The target is a thioredoxin-2-like protein from Diorhabda.

Target sequence: MKILCDRSINIYLNMLVKITDETHMQQQMTEYEQSDQLLVIEFFATWCAPCRAFAPKLAEIAETVPYVPFLLVDVDDCDEIAATYKVMATPYFIFLKRGQVVDKFAGANLEKFKNIIDEHSIAPETVTAVA

Starting nanobody, numbered sequentially like the target rather than by an antibody scheme: QVQLVESGGGLVQAGGSLRLSCVVSGSNRPIRIAGWYRQAPGKQRELVAAINSQDSIKYVDSVKGRFTISKDNAKKTVYLQMNSLKPEDTADYFCNLLLSGRRPLEVWGQGTQVTVSS

Co-folded model of the target and the binder:
């Protein structure tokens, strides 16, 4: 494993986005309906110990795939969104491509999470622009 | 063809300021992440600052409080204001964009040299 390949150094700032309200959620969903890129949604609660334990692992994964958007929804702040998606336990994950659910599961299953990312994410094309 | 034009580099004395600009043309794709990277001779390219479409910003620790990244979506321009420059800031500075689309596109600029003399 080489340093440059291991760090995704080209794009350092990840796409972790905390959802603030329904309008914000709708904007994100609409933006990614037009993309072949995987969209990841995590429903969490601040009182949820597995959620807190998973958060640093999720952040680490996000840095390796900075081109994959991760939407973070606090079920207490955004209870109507959580109800719309019928969230019954936290953490809960929904994975979408072009607006269609391609996988979902409850619980802090790191291996399953990684496997879904590996299966569905798409690395961007990289070019050097003409000046 | 996506075009990136970086400007604002040059020679400056320690303590001085420079403002780098990266102007994007040749694409209607929205910018999802924009960043500045730098590479000094004999070193790896490193992130300096990045800003995403949600205005979330990250800086490398060595530039916090001295550098400010910003964008102007109307002008399709990304800026890096560099204040209180130090000799260790000497490097080629590269603009990097992650553009939206059916398949996302990462674009690198050609770079602009910044040299800070003591």
């Amino acid at each position: 494993m080489k340093i440059l390949c291991d760090r995704s150094i080209n794009i350092y700032l990840n796409m972790l986005v905390k959802i603030t309200d329904e309008t914000h959620m709708q904007q994100q969903m609409t933006e990614y309906e037009q993309s072949d890129q995987l969209l990841v949604i995590e429903f969490f609660a601040t009182w949820c110990a597995p959620c807190r334990a998973f958060a640093p692992k999720l952040a680490e994964i996000a840095e390796t795939v900075p081109y994959v958007p991760f939407l973070l929804v606090d079920v207490d702040d955004c209870d109507e969104i959580a109800a719309t998606y019928k969230v019954m336990a936290t953490p809960y994950f929904i994975f979408l491509k072009r607006g269609q659910v391609v996988d979902k599961f409850a619980g802090a299953n790191l291996e399953k999470f990684k496997n879904i990312i590996d299966e569905h994410s798409i690395a961007p094309e990289t070019v050097t622009a003409v000046a | 063809q996506v075009q990136l034009v970086e400007s604002g580099g040059g020679l400056v004395q320690a303590g001085g300021s420079l403002r780098l600009s990266c102007v994007v043309s040749g694409s209607n794709r929205p910018i999802r992440i924009a960043g500045w990277y730098r590479q000094a001779p004999g070193k790896q390219r490193e992130l300096v600052a990045a800003i995403n479409s949600q205005d979330s910003i990250k800086y490398v620790d060595s530039v916090k409080g001295r550098f400010t990244i910003s964008k102007d979506n109307a002008k399709k321009t990304v800026y890096l204001q560099m204040n209180s420059l130090k000799p260790e800031d000497t490097a080629d500075y590269f603009c990097n964009l992650l553009l939206s689309g059916r398949r996302p596109l990462e674009v690198w600029g050609q770079g602009t040299q910044v040299t800070v003399s003591s």

All structures and binding effects described here came from computational prediction, not from measurement.

The first mutant, N52G+S56R+R103L, was predicted to be affinity-neutral. In CDR2, G52 gave up most of the asparagine's packing against target L13, while R56 reached a hydrogen bond to the backbone of target L16. In CDR3, L103 packed against target D36 and I122 but could not replace the arginine's hydrogen bond to the A123 backbone. Binder G101 and P104 also lost backbone hydrogen bonds. Gains and losses may have cancelled, and the starting design remained the baseline.

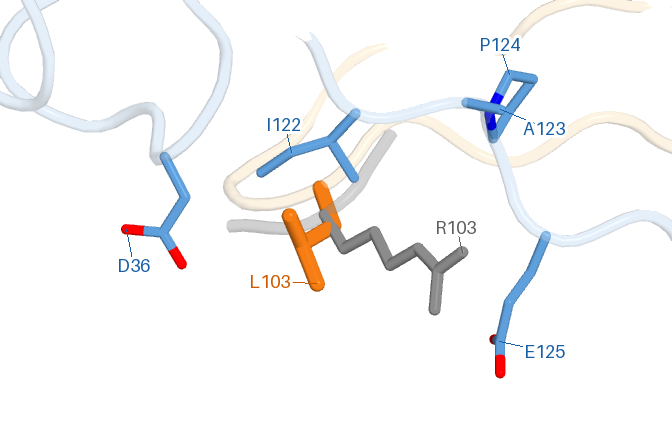
R103L beside target D36, I122 and A123, with the old side chain in gray, the new one in orange and target residues in blue. The close-ups each come from a single predicted structure, whose polar contacts are dashed; some don't hold up in repeat predictions, and the text doesn't count them.

Applied to this binder, N96I+R102Y+L105T was predicted to be severely detrimental to binding. No reliable complex emerged, so only the old contacts offered clues. In CDR3, N96 had hardly touched the target, but R102 had formed a salt bridge with target D36, and L105 had rested on target E125 and V127. Tyrosine lacks the charge and threonine is shorter and more polar, so either could have contributed.

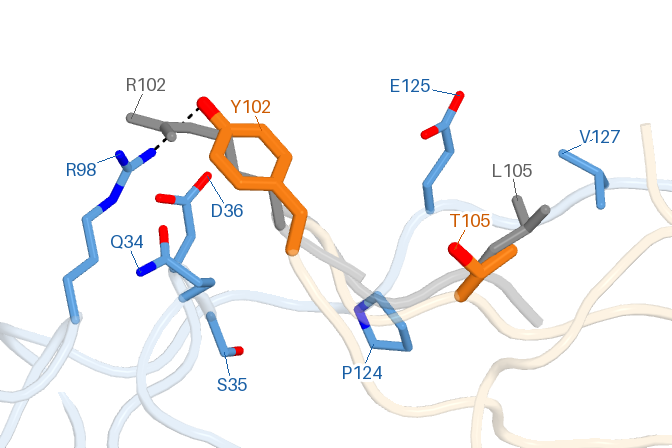
R102Y and L105T with target D36, E125 and V127.

For the binder carrying R32Y+I51F+R102Y, predicted association was strongly disfavored relative to the baseline, again without a dependable pose. The arginines at CDR1 position 32 and CDR3 position 102 had paired with target E31 and D36, respectively, while I51 only grazed target L13. R102Y was shared with the previous mutant, which made it a suspect, though it was never tested alone.

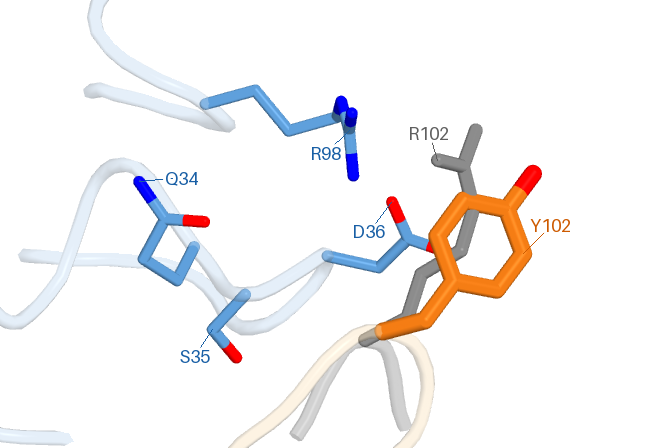
R102Y near target Q34, S35, D36 and R98.

R32F+I51E came out as affinity-reducing in the prediction. Binder F32 still packed against target Y32 but could not form the salt bridge with E31. Binder E51, like the isoleucine, scarcely reached target L13. Position 51 usually points into a nanobody's core, where a charge is costly, so the lost salt bridge was not necessarily the cause.

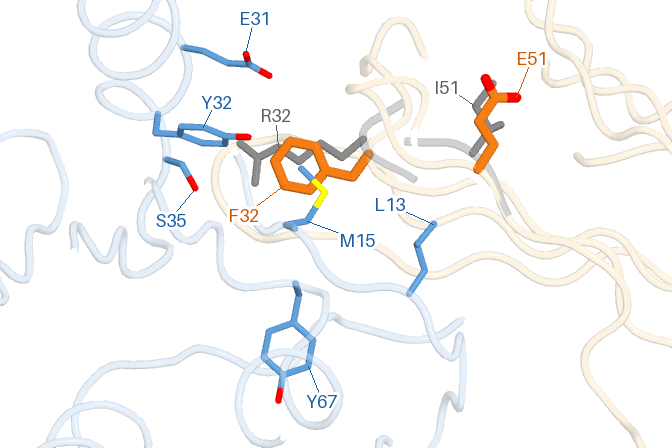
R32F and I51E with target L13, E31 and Y32.

R32H+K58Y+V107W was predicted to be highly detrimental to binding and gave no credible complex. It removed the arginine that paired with target E31, along with the CDR2 lysine that lay against target Y12 and L13 and paired with E63. It also put a bulky indole where CDR3's valine had fitted against target V127 and A129. The effects of lost charge and added bulk could not be separated.

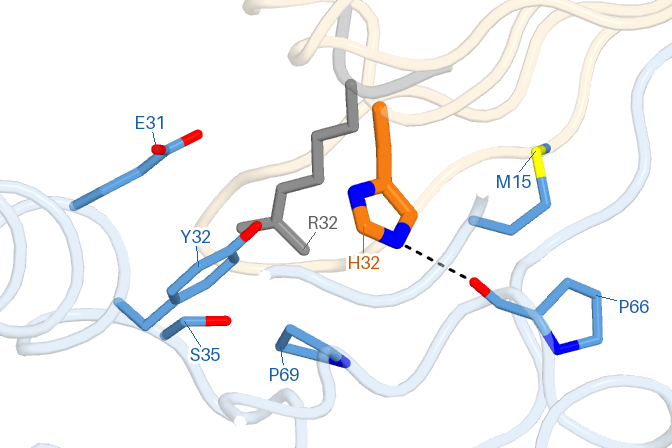
R32H near target M15, E31 and Y32.

With I51T+G101L+R103W, modelled association fell far below the baseline, and the binder's placement was uncertain. Binder G101 had hydrogen-bonded through its backbone to target S35, R103 had contacted target I122 and A123, and I51 had been marginal to the interface. Glycine permits backbone angles that leucine resists, so distortion of CDR3 was one possible explanation.

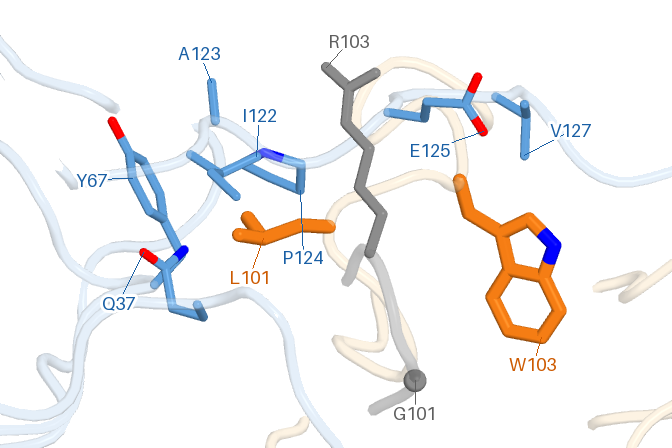
G101L and R103W laid onto the baseline's pose, with target Q37, I122 and A123.

The prediction for Q54H+R103S was affinity-enhancing, and this mutant became the baseline. In CDR2, H54 kept the packing against target V17 but dropped the glutamine's hydrogen bond to target H24. S103 gave up the arginine's contacts with target I122 and A123 and only brushed D36, while neighboring binder P104 gained packing against target P124. The smaller residue may have let CDR3 settle more closely, but neither mutation could be credited alone.

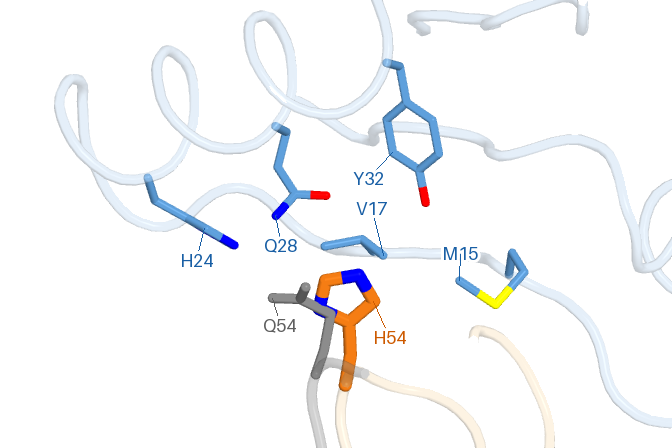
Q54H with target M15, V17 and H24.

Applied to the new baseline, R32N was predicted to benefit binding and was carried forward. In that baseline, the arginine had packed against target M15 and Y32, hydrogen-bonded to Y32 and formed a salt bridge with E31. Asparagine kept only the M15 contact, while binder L98 gained packing against target I11. This single mutation showed that the salt bridge was dispensable in the model. Exposed ion pairs often yield little, because both partners give up water and mobility to form them.

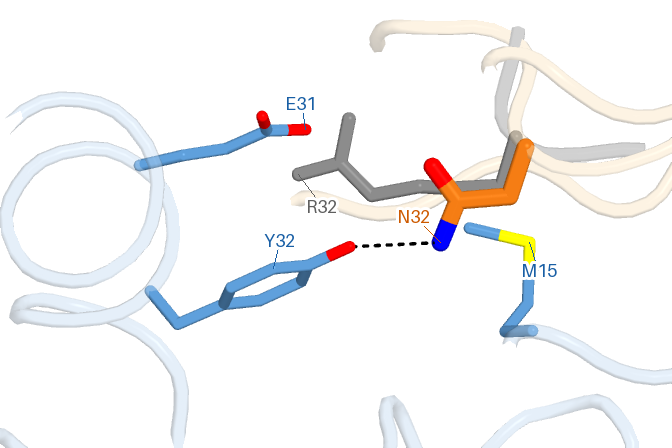
R32N with target M15, E31 and Y32.

For the binder carrying I33S+A50V+N96F, computed association was heavily disfavored, and no trustworthy pose was found. CDR1's I33 had occupied a hydrophobic patch formed by target I11, L13, M15 and P66, which a small, polar serine would cover poorly. Binder A50 had already been touching target L13, and N96 lay at the fringe of I11, so enlarging them might also have caused crowding.

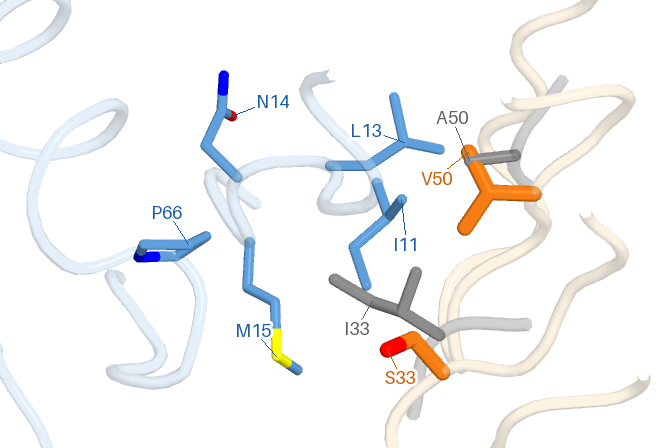
I33S and A50V with target I11, L13, M15 and P66.

L105A was predicted to be strongly affinity-reducing. The leucine had packed against E125 and V127 in the target's C-terminal strand, whereas alanine made only glancing contact with P124 and E125. Binder L98 also lost its packing on target Y67, and framework Y37 lost its hydrogen bond to the target N10 backbone. Since nothing else was mutated, the leucine's nonpolar bulk appeared to help seat the wider interface.

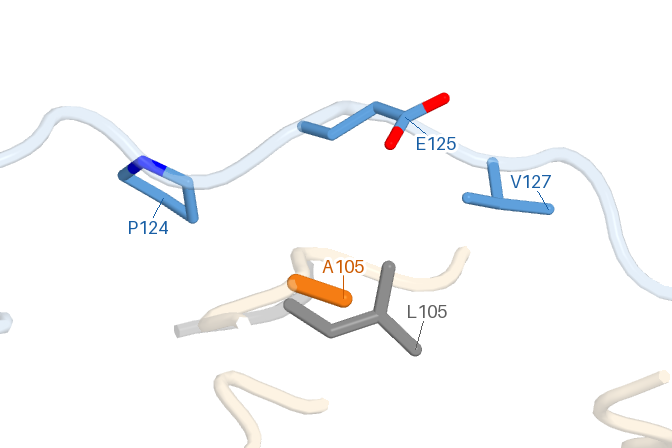
L105A beside target P124, E125 and V127.

On this baseline, H54R+K58R was expected to harm binding greatly. Binder R54 still touched target V17, and R58 retained the salt bridge with target E63. However, R58 packed against target L13 in place of the lysine's packing and backbone hydrogen bond at Y12. Binder I33 also lost contact with target I11, M15 and P66. The larger arginines may have shifted the binder off this hydrophobic patch, even with the charge at 58 preserved.

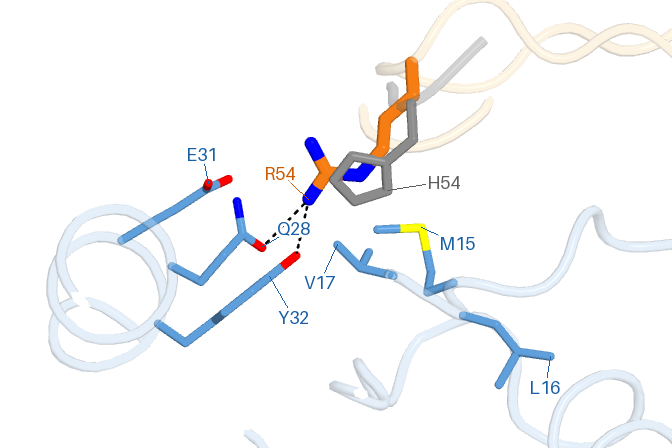
H54R near target M15, V17, Q28 and E31.

With V107Y, predicted association was far weaker than for the baseline, and the complex could not be modelled convincingly. The valine had packed against target V127 and A129, between binder E106 and W108, whose backbones hydrogen-bonded to that same strand. A compact, beta-branched residue suits such strand pairing. The tyrosine ring was probably too large, a reading consistent with the earlier mutant containing V107W.

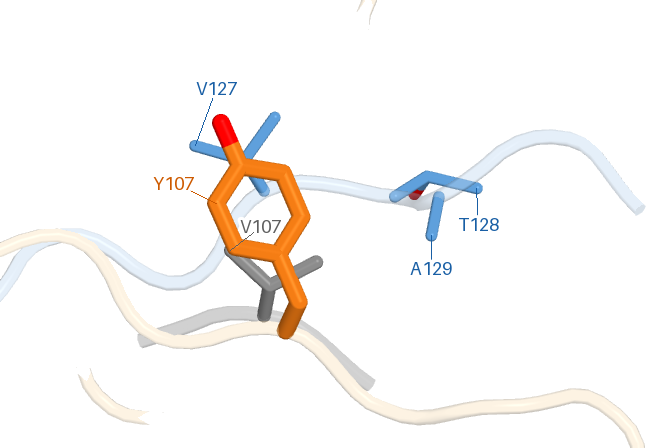
V107Y beside target V127, T128 and A129.

L98V+R102S was predicted to cause a large loss of affinity. Binder L98 had spanned target I11, P66, Y67 and P124, but the shorter valine reached only P124. S102 escaped the arginine's like-charge neighbor, target R98, yet lost the packing and backbone hydrogen bond with target D36. Binder I33 also came away from target L13 and M15. Both CDR3 positions may have needed their longer side chains, though their contributions were not separated.

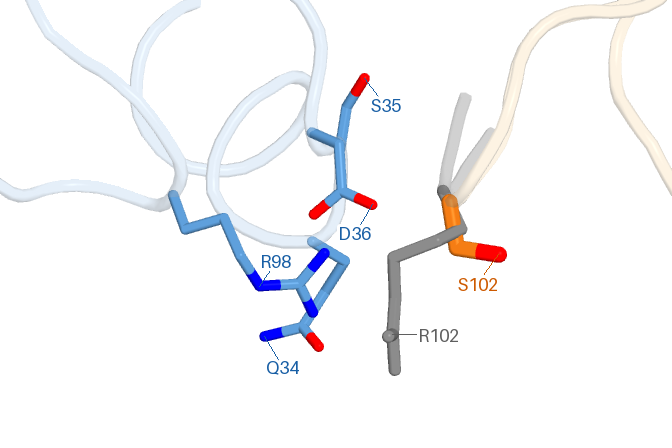
R102S near target Q34, S35, D36 and R98.

Applied to the baseline, N32I+S53M was predicted to be detrimental to binding. Binder I32 packed against target M15 as the asparagine had, and M53 in CDR2 added packing there that serine had barely offered. Meanwhile, binder N52 lost target L13, L98 lost target I11, and Y37 lost its hydrogen bond to the target N10 backbone. Extra hydrophobic contact around M15 seemed to come at the expense of the fit nearby.

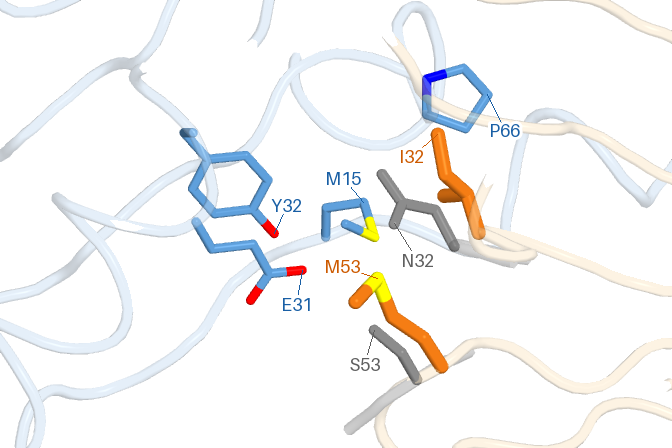
N32I and S53M with target M15, E31, Y32 and P66.

For the binder carrying N32M+S56D+S100G, modelled association was favored, making it the new baseline. M32 kept the contact with target M15 and extended to Y67, and binder H54 also gained packing on M15. D56 only skimmed target L13 and L16, while CDR3 position 100 had no consistent target contact before or after. Flexible, unbranched methionine plausibly suited this nonpolar surface, but the gain belonged to the combination.

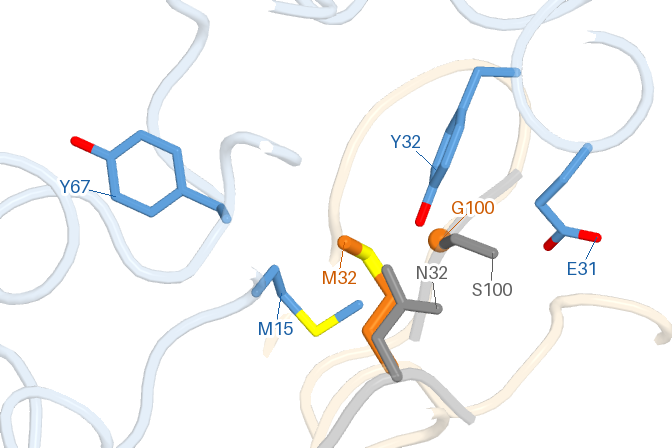
N32M and S100G with target M15, E31, Y32 and Y67.

The computed effect of G101N was affinity-reducing. The glycine's backbone hydrogen bond to target S35 disappeared, and asparagine merely grazed target Q34. Added packing of framework L4 on target A129 did not compensate. As suspected with G101L, this part of CDR3 probably depended on glycine's small size or conformational freedom.

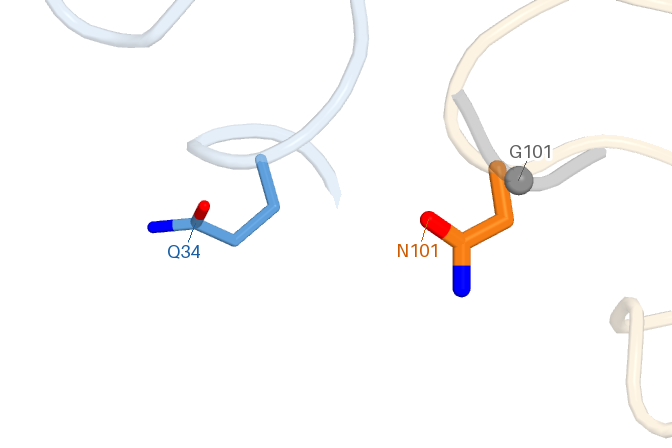
G101N beside target Q34.

P30V+K58D was predicted to be very damaging to binding. In CDR1, V30 packed against target E31, which the proline had hardly reached. D58 touched target I11 but lost the lysine's packing and backbone hydrogen bond at Y12. Binder N52 also lost contact with target M15, and R102 lost its backbone hydrogen bond to target S35. Aspartate is short and cannot donate the lysine's hydrogen bond, although removing the proline could also have loosened CDR1.

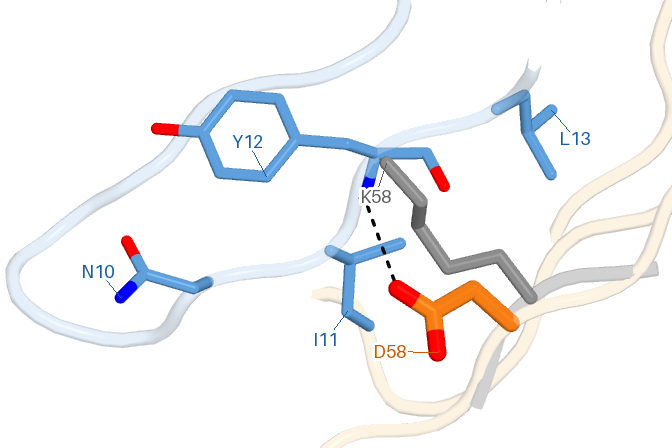
K58D with target N10, I11, Y12 and L13.

The best design overall carried R32M+Q54H+S56D+S100G+R103S relative to the start. It was predicted to bind far better than the starting nanobody, with a confidently modelled interface.

Its sequence: QVQLVESGGGLVQAGGSLRLSCVVSGSNRPIMIAGWYRQAPGKQRELVAAINSHDDIKYVDSVKGRFTISKDNAKKTVYLQMNSLKPEDTADYFCNLLLGGRSPLEVWGQGTQVTVSS

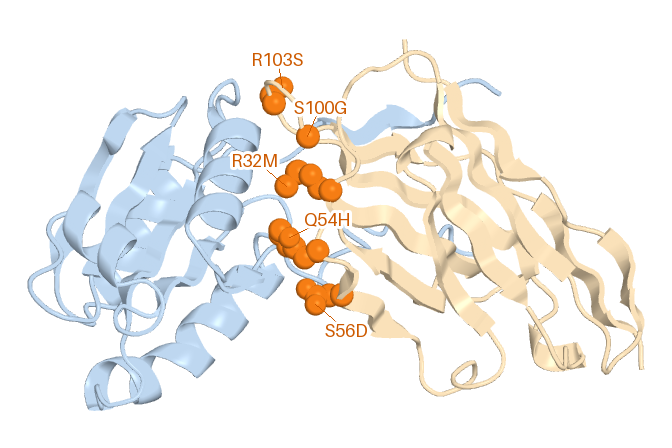
The whole final complex, with the target in pale blue, the binder in pale orange and side chains that differ from the start as orange spheres.

For this target, the predictions favored a binder whose CDR3 and adjoining framework paired with the C-terminal strand, through backbone hydrogen bonds from binder P104, E106 and W108 to target E125, V127 and A129. The clearest side-chain preferences, each backed by a single mutation, were leucine's bulk at binder 105, a compact valine at 107 and glycine at 101 beside target S35. Combined mutants also suggested keeping binder R102 against target D36 and L98 against target Y67 and P124.

Around target Y12, L13, M15 and P66, the predictions favored nonpolar coverage from binder I33, a small residue at 50, and lysine at 58 to lie along Y12 and hydrogen-bond to its backbone. Binder position 32 did not need a salt bridge: asparagine improved on arginine, and the best design had methionine reaching target M15 and Y67, with histidine at 54 and serine at 103 also retained. The changes to avoid, according to these models, were aromatic bulk at 107, a side chain at 101, trimming of the hydrophobic anchors, and new contacts gained at the cost of existing packing.